# Side-chain mutations in an antibody Fv against UPF0145 protein C0V82_15700

The target was UPF0145 protein C0V82_15700, and the binder was an antibody Fv, made of heavy-chain (HC) and light-chain (LC) variable domains.

Target sequence: MILSTLENPAGYRVVRHVGLVQGSTVRSKHVGRDIMAGLKEIVGGELRGYTELLNEAREEATSRMRAAAEELGANAIISIRYGTANIGSGAAEVLAYGTAVEIVAEQAAS

Starting Fv: VH: QVQLVQSGAEVKKPGASVKVSCKAFGYTFTDDQIHWVRQAPGQGLEWVGWILPSRGFTNYAQKFQGRVTMTRDTSISTAYMELSRLRSDDTAVYYCARVNKDTMGADIWGQGTMVTVSS VL: DIQMTQSPSSVSASVGDRVTIACRASESIDDVLNWYQQRPGKAPQLLIYATDYLHSGVPSRFSGSGSGTDFTLTINSLQPEDFATYYCQQRNSLPYTFGGGTKLEIK

Predicted structure:
């Protein structure tokens, strides 16, 4: 599966628009306590616990979006965007979304 | 060498089931859809459905919905198609084919499996 | 289901001839159409994907064109090895239907 933030990935032609796909992960404020427990190893001023949890949340959201596109039979997702939202009572969403498409490689033309 | 090798010919009675295997060689089995296409004797090609081996996602032609089940075992790079409640008009050669994720074309085909349904 | 109608159902031609095979969809499939060649007793082989892209190793005498509902496969200089049945397939919507085939025979 090709993932791109571009509308037209280089070296490919979009031949079919399949539809909107998305994936999300919701994290509670209790995640903040687990993040702080992971901060035992601060390097270069970076809060590694927060970075790791945010990376995991984005990766999970992306994986869910990819699975949605795969279920539709697509081979790519274009115009990928990420968003975050606060949900009442201290929860947060990480959202990934994009357009599932079929693409073909623009290899040597006949 | 990239190839798909299918199980041997089968003769079945009406009402029985058949399970055809399709083993992949020489490429990463999980990355590309496996499509199943059948051809009745002297007739054209008919699309049955596809499976994505990495996730097990399937899509079946409505005509086969409820009678066909596509599965895979990624540990042995093998896809399966099971067709139940066989009828005489299910007599056909059943092909598996890899659809290349870069072209969305079926660029590697198995040799075909003849399934004969007769009373 | 999208119906794919191929014409002619069979054609006889001589080596060196130009042959054109038509494929018509019952509704628009944009350019999401593949062509396959099937020699007698063999599995199909991919010729063309996405209307006009030649699959690797396919001779340049094969070409495809069309959009929407009307598509053609052209063989510019027919060779003896081109004896086969040719199928179009749409992939715009499920189920991915094939045309009925065009059998190419040499005179």
């Amino acid at each position: 599966m090709i993932l791109s933030t571009l509308e037209n990935p280089a070296g490919y032609r979009v031949v079919r628009h399949v539809g909107l796909v998305q994936g999300s992960t919701v994290r509670s404020k209790h995640v903040g306590r687990d993040i702080m427990a992971g901060l035992k190893e601060i390097v270069g001023g970076e809060l590694r616990g927060y970075t790791e949890l945010l990376n995991e949340a984005r990766e999970e959201a992306t994986s869910r979006m990819r699975a949605a596109a795969e279920e539709l039979g697509a081979n790519a997702i274009i115009s990928i965007r990420y968003g975050t939202a606060n949900i009442g009572s201290g929860a947060a969403e990480v959202l990934a979304y994009g357009t599932a498409v079929e693409i073909v490689a623009e290899q040597a033309a006949s | 060498q990239v190839q798909l090798v299918q199980s041997g010919a089968e003769v079945k009675k009406p009402g029985a089931s058949v399970k055809v295997s399709c083993k992949a060689f020489g490429y990463t089995f999980t990355d590309d859809q496996i499509h199943w296409v059948r051809q009745a004797p002297g007739q054209g090609l008919e699309w049955v459905g596809w499976i994505l081996p990495s996730r097990g996602f399937t899509n079946y032609a409505q005509k086969f919905q409820g009678r066909v089940t596509m599965t895979r075992d990624t540990s042995i790079s093998t896809a399966y198609m099971e067709l139940s409640r066989l009828r005489s008009d299910d007599t056909a050669v059943y092909y598996c084919a890899r659809v290349n994720k870069d072209t969305m074309g079926a660029d590697i085909w198995g040799q075909g499996t003849m399934v004969t349904v007769s009373s | 289901d999208i119906q794919m109608t191929q014409s002619p159902s069979s054609v006889s031609a001589s080596v060196g001839d130009r042959v054109t095979i038509a494929c018509r969809a019952s509704e628009s499939i944009d350019d999401v159409l593949n062509w396959y060649q099937q020699r007698p007793g063999k599995a199909p082989q991919l010729l063309i994907y996405a209307t006009d892209y030649l699959h690797s190793g396919v001779p340049s005498r094969f070409s495809g064109s069309g959009s929407g509902t009307d598509f053609t496969l052209t063989i510019n200089s027919l060779q003896p090895e081109d004896f086969a049945t040719y199928y179009c397939q749409q992939r715009n919507s499920l189920p991915y239907t094939f045309g009925g085939g065009t059998k190419l025979e040499i005179k």

The site took in a helix bearing Ala67, Glu70 and Glu71, the adjoining Gly73 and Asn75, strand segments from Tyr12 to Arg16 and Glu102 to Ala105, and the tail beyond them. Antibody residues below carry HC or LC, and all others belong to the target. Numbering runs sequentially along each chain and follows no antibody scheme.

All structures and binding effects here were computed, and none is an experimental finding. Each round was compared with the best design up to that point, called the reference.

## Round 1: HC aspartate 102 to tryptophan, LC valine 32 to tyrosine

Changing HC aspartate 102 to tryptophan and LC valine 32 to tyrosine gave a large predicted impairment. HC Asp102, in CDR-H3, had made a backbone-to-backbone hydrogen bond with Ala105, while LC Val32, in CDR-L1, lay against Val15 and Arg16. The variant could not be placed reliably on the target. Both replacements were much bulkier, so crowding was plausible, but neither could be singled out. The starting Fv remained the reference.

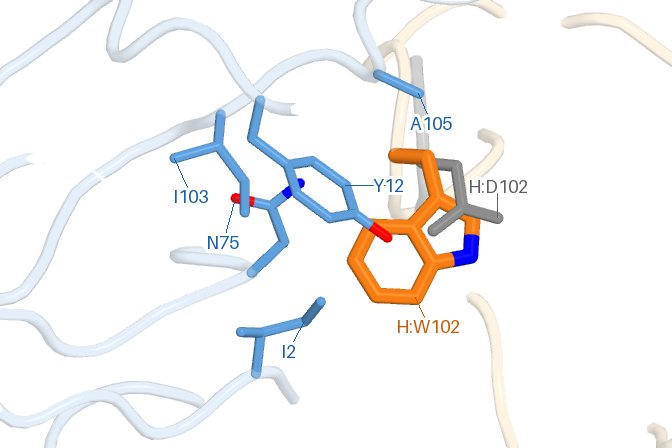
HC aspartate 102 to tryptophan, overlaid on the earlier pose near Tyr12, Asn75 and Ala105, with the old side chain gray, the new one orange and target residues blue. In every panel, a dashed line is a polar contact in that particular model; the description keeps to bonds found in a majority of the models.

## Round 2: HC methionine 104 to histidine

For HC methionine 104 to histidine, the prediction was greatly weakened binding, and the mutation was dropped. The CDR-H3 methionine had rested against Asn75 and Glu102, whereas histidine yielded no dependable complex. A flexible, nonpolar chain can presumably follow this surface in a way that a rigid, polar ring cannot.

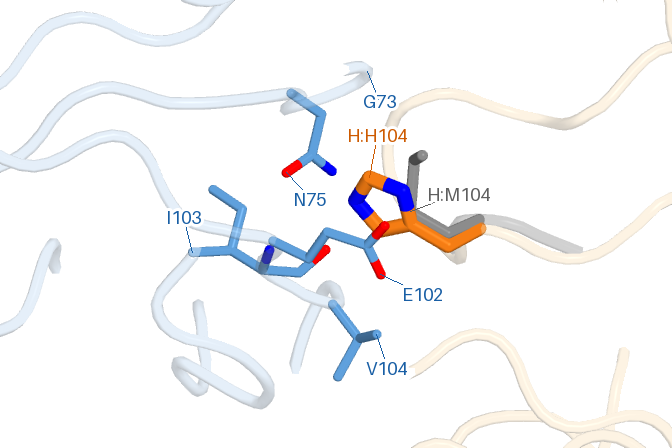
HC methionine 104 to histidine, overlaid on the earlier pose beside Asn75, Glu102 and Val104.

## Round 3: LC arginine 91 to tyrosine

LC arginine 91 to tyrosine was predicted to impair binding severely and was not kept. From CDR-L3, the arginine had formed a salt bridge with Glu102, and its backbone had hydrogen-bonded to Arg16. The variant's binding mode was uncertain. Tyrosine has no positive charge to offer a carboxylate, which made the missing salt bridge a likely explanation.

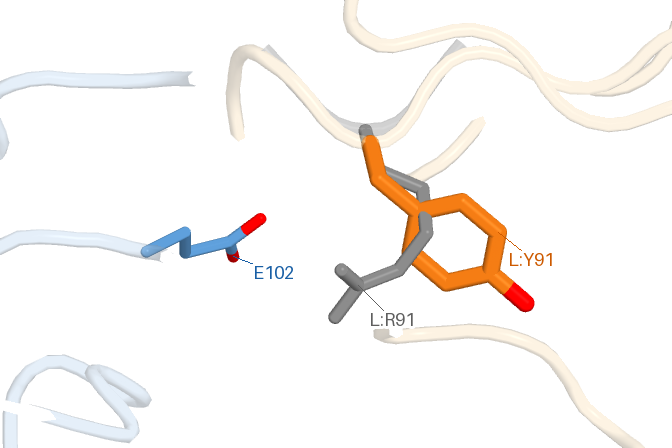
LC arginine 91 to tyrosine, overlaid on the earlier pose next to Glu102.

## Round 4: HC glutamine 33 to arginine, HC aspartate 102 to leucine

The variant combining HC glutamine 33 to arginine with HC aspartate 102 to leucine was modelled as a far weaker binder and was set aside. HC Gln33, in CDR-H1, had hydrogen-bonded to the backbone of Gly73, and HC Asp102 had paired its main chain with that of Ala105. No trustworthy pose emerged. Arginine may have been too long for the first contact, or leucine may have unsettled the loop making the second.

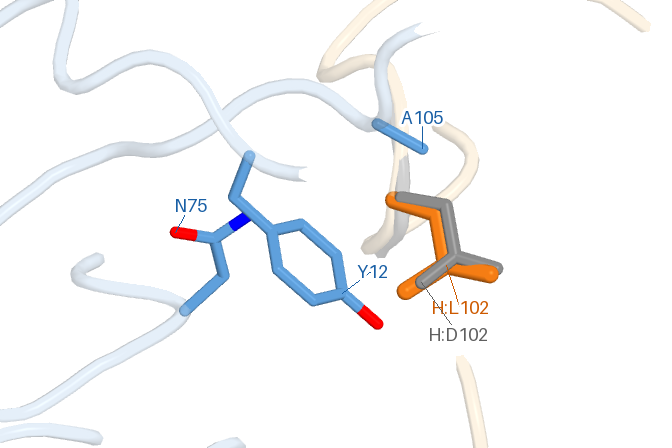
HC aspartate 102 to leucine, with Tyr12, Asn75 and Ala105.

## Round 5: LC valine 32 to threonine

With LC valine 32 to threonine, predicted affinity increased, and the variant became the reference. Threonine sat against Val15 and Arg16 just as valine had. Nearby, LC Asp31 gained contact with Val15, while LC Tyr53 lost a hydrogen bond to Arg13. Threonine keeps valine's branched shape but trades a methyl for a hydroxyl, which may suit a spot bordered by charged residues. The contacts alone did not clearly explain the gain.

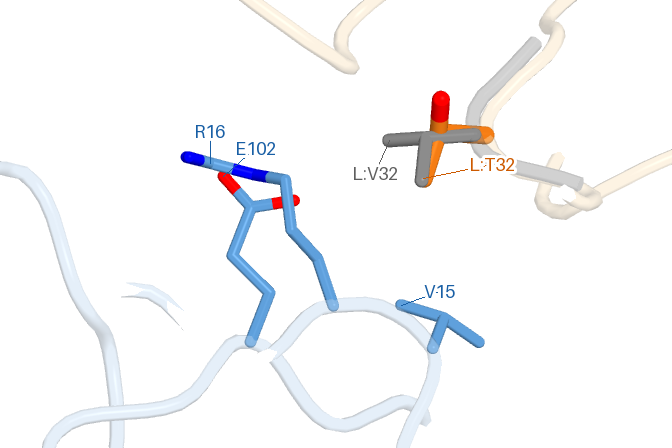
LC valine 32 to threonine, with Val15, Arg16 and Glu102.

## Round 6: HC tryptophan 50 to arginine, HC asparagine 59 to lysine

After HC tryptophan 50 to arginine and HC asparagine 59 to lysine, the modelled interface bound far worse, so the reference stood. In CDR-H2, HC Trp50 had covered Gly73, and HC Asn59 by now only grazed Glu71. The variant had no reliable placement. Glycine leaves the backbone open to a flat ring, and losing that fit could have outweighed any attraction to the acidic helix, although the lysine may also have contributed.

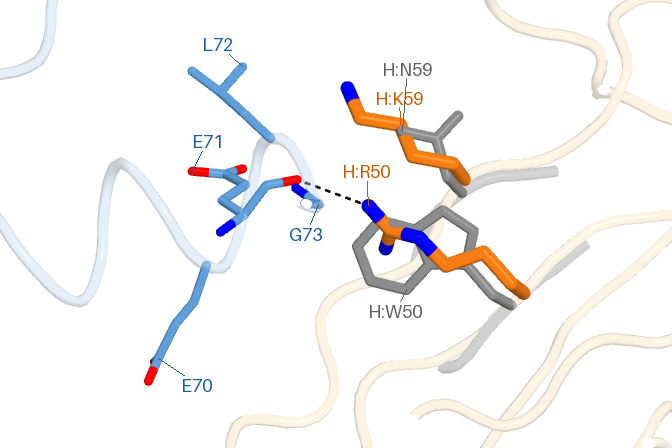
HC tryptophan 50 to arginine and HC asparagine 59 to lysine, with Glu70, Glu71, Leu72 and Gly73.

## Round 7: HC threonine 103 to isoleucine

HC threonine 103 to isoleucine was a predicted improvement and was carried forward. The CDR-H3 threonine had only brushed Val104 and Ala108, and isoleucine just brushed Val104. The new contacts arose elsewhere, as LC Tyr53 settled against Gln107 and the LC Leu54 backbone hydrogen-bonded to the same residue. The benefit of the more hydrophobic side chain may therefore have been indirect, through the seating of neighbouring loops.

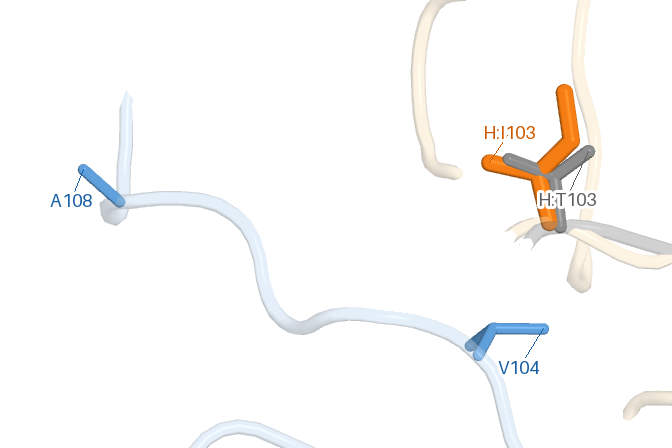
HC threonine 103 to isoleucine, with Val104 and Ala108.

## Round 8: LC aspartate 31 to isoleucine, LC aspartate 52 to glycine

For LC aspartate 31 to isoleucine with LC aspartate 52 to glycine, the prediction was improved binding, and both entered the reference. Each aspartate had formed a salt bridge with Arg13. Now LC Ile31, in CDR-L1, lay against Arg13 and Val15, and LC Gly52, in CDR-L2, made no lasting contact. Hydrogen bonds appeared between HC Asp102 and Tyr12 and between LC Tyr49 and the Ala105 backbone, while LC Tyr49, LC Tyr53 and LC Leu54 lost their interactions with Gln107.

Surface salt bridges often repay little of the cost of shedding water, so nonpolar contact with Val15 and the stem of Arg13 may have been worth more. The share due to each mutation remained unknown.

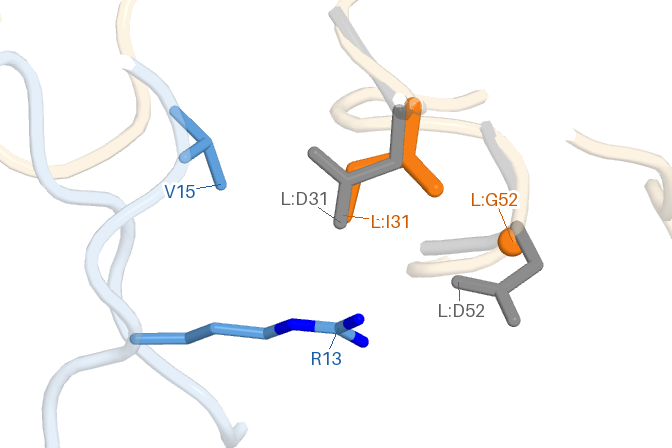
LC aspartate 31 to isoleucine and LC aspartate 52 to glycine, with Arg13 and Val15.

## Round 9: LC serine 56 to aspartate

LC serine 56 to aspartate made little difference to predicted binding and was not adopted. The CDR-L2 serine had hydrogen-bonded to the backbone of Ala109, whereas aspartate merely skimmed Gln107. A bond to a possibly mobile tail seemed to count for little.

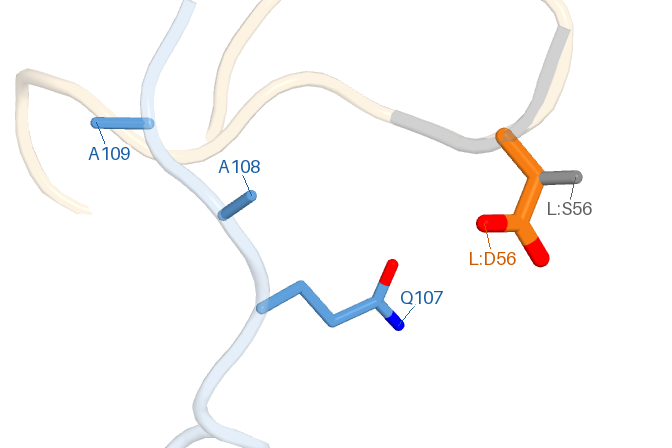
LC serine 56 to aspartate, with Gln107, Ala108 and Ala109.

## Round 10: HC phenylalanine 57 to lysine, LC threonine 32 to valine

The variant with HC phenylalanine 57 to lysine and LC threonine 32 to valine was computed to be a weaker binder, and neither mutation was kept. The CDR-H2 phenylalanine had spanned Ala67, Glu70 and Glu71, but lysine held only Glu71. LC Thr32 had rested on Val15, whereas valine made only glancing contact with Val15, Arg16 and Glu102. HC Arg55 gained contact with Glu71, and LC Tyr96 lost a hydrogen bond to Arg16. Poorer coverage of the helix may have hurt, but undoing round 5 could also have explained the decline.

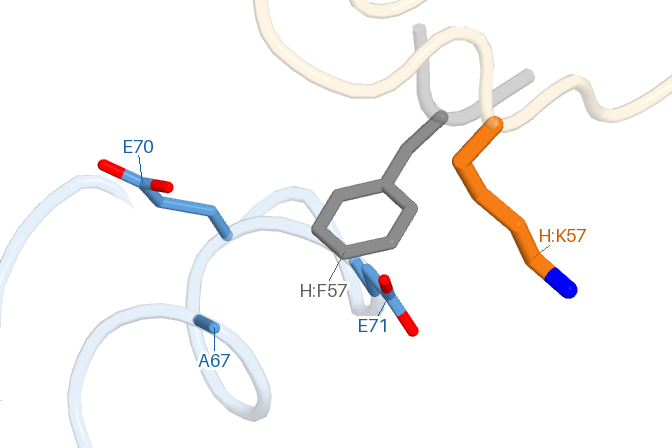
HC phenylalanine 57 to lysine, with Ala67, Glu70 and Glu71.

## Round 11: HC leucine 52 to proline

With HC leucine 52 to proline, predicted affinity fell sharply, and leucine stayed. It had leaned on Glu70, which proline scarcely reached. Further along CDR-H2, HC Arg55 lost its salt bridge with Glu70, and both it and HC Phe57 came away from Ala67. A new hydrogen bond from HC Ser54 to Glu70 did not compensate, nor did packing of HC Asp102 against Tyr12 and LC Thr32 against Arg16. Proline's constrained backbone probably reshaped the loop.

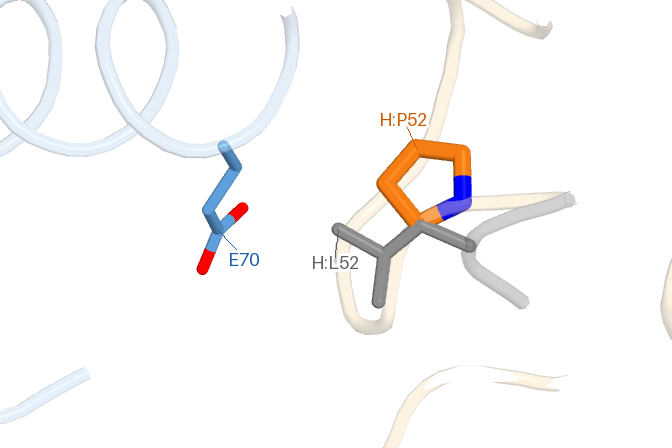
HC leucine 52 to proline, beside Glu70.

## Round 12: HC methionine 104 to leucine, LC tyrosine 53 to leucine

After HC methionine 104 to leucine and LC tyrosine 53 to leucine, the modelled interface bound worse, and the pair was dropped. HC Leu104 retained the contacts with Asn75 and Glu102 and added Val104. In CDR-L2, LC Tyr53 had lain across Val104 and Glu106, but its replacement only brushed Val104 and Ala105. Hydrogen bonds from HC Gln33 to Gly73 and from LC Arg91 and LC Tyr96 to Arg16 also disappeared. Either the lost aromatic surface or the branching of HC Leu104 could have shifted the fit.

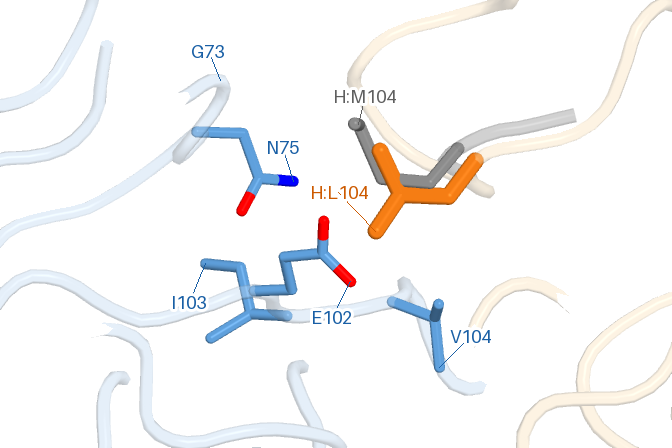
HC methionine 104 to leucine, with Gly73, Asn75, Glu102 and Val104.

## Round 13: LC arginine 91 to glutamine

LC arginine 91 to glutamine brought a large predicted impairment and was discarded. With arginine bridging to Glu102 and bonding through its backbone to Arg16, the complex had been well defined, but with glutamine it was not. A flexible amide had now fared as poorly as an aromatic ring, suggesting that the position needed arginine's charge and reach.

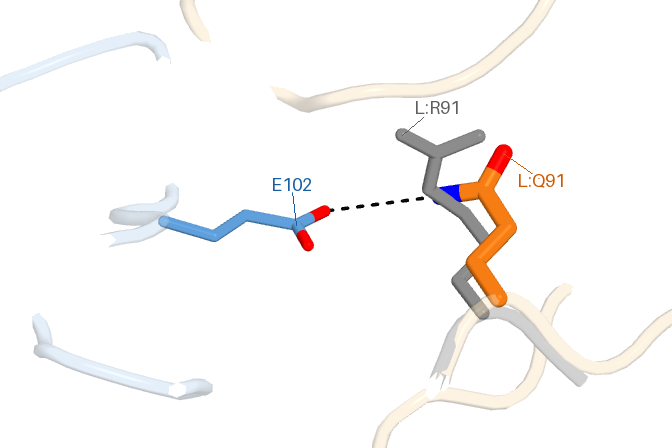
LC arginine 91 to glutamine, beside Glu102.

## Round 14: LC leucine 54 to isoleucine

For LC leucine 54 to isoleucine, the prediction was essentially unchanged binding, and the reference stood. Both side chains only grazed Ala108 from CDR-L2, so moving a methyl branch probably gave the target little to distinguish.

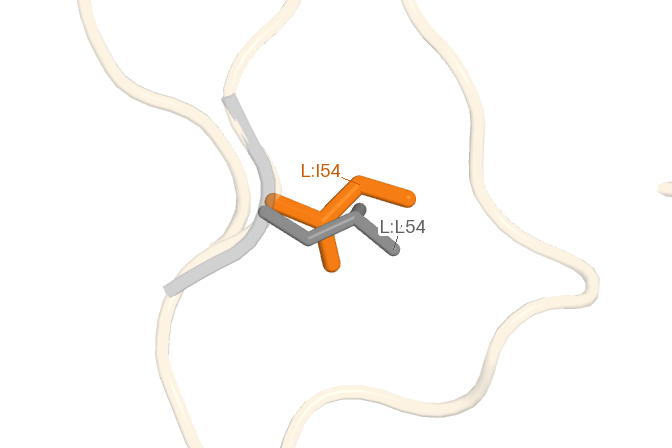
LC leucine 54 to isoleucine, with no target residue near enough to be drawn.

## Round 15: HC leucine 52 to tyrosine

HC leucine 52 to tyrosine made no appreciable difference to predicted binding and was not retained. Tyrosine lay against Glu70 as leucine had. Hydrogen bonds were added from HC Ser54 to Glu70, HC Arg55 to the Ser63 backbone and LC Tyr49 to Gln107, without evident benefit. Tolerance of a large ring supported the idea that proline's difficulty lay in the backbone.

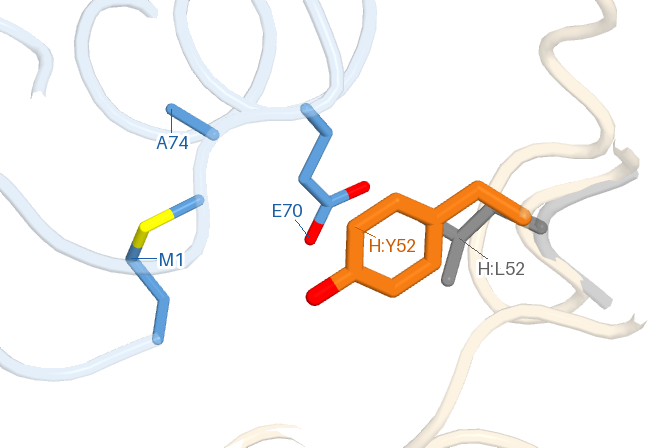
HC leucine 52 to tyrosine, with Met1, Glu70 and Ala74.

## The resulting Fv

The best design was the reference established in round 8. It carried HC threonine 103 to isoleucine, LC aspartate 31 to isoleucine, LC valine 32 to threonine and LC aspartate 52 to glycine. It was predicted to bind far better than the start, through a confidently modelled interface.

Its sequence: VH: QVQLVQSGAEVKKPGASVKVSCKAFGYTFTDDQIHWVRQAPGQGLEWVGWILPSRGFTNYAQKFQGRVTMTRDTSISTAYMELSRLRSDDTAVYYCARVNKDIMGADIWGQGTMVTVSS VL: DIQMTQSPSSVSASVGDRVTIACRASESIDITLNWYQQRPGKAPQLLIYATGYLHSGVPSRFSGSGSGTDFTLTINSLQPEDFATYYCQQRNSLPYTFGGGTKLEIK

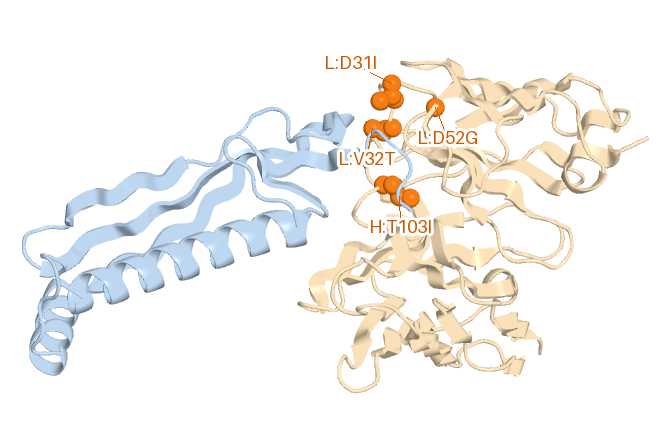
The whole final complex, with the target pale blue, the Fv pale orange and side chains that differ from the start as orange spheres.

## What the predictions favored

The clearest preferences lay around Glu102: a long, positive side chain at LC Arg91, and flexible, nonpolar HC Met104 against Asn75 and Glu102. Single mutations also supported small, polar LC Thr32 beside Val15 and hydrophobic HC Ile103 near Val104. At Arg13, LC Ile31 and LC Gly52 together were preferred to a pair of aspartates.

The favored interface also laid aromatic rings on the target, with HC Trp50 over Gly73, HC Phe57 along the helix and LC Tyr53 across Val104 and Glu106, while HC Gln33 and HC Asp102 supplied hydrogen bonds. Support for these was less direct, since each was changed only alongside another mutation. There was latitude at HC 52, which accepted leucine or tyrosine, and at LC 54 and LC 56 near the tail.

The predictions argued against neutral replacements for LC Arg91, histidine at HC 104 and proline at HC 52. More tentatively, they discouraged large hydrophobic residues at HC 102, and trading the CDR-H2 aromatics for positive charges simply because the facing helix was acidic.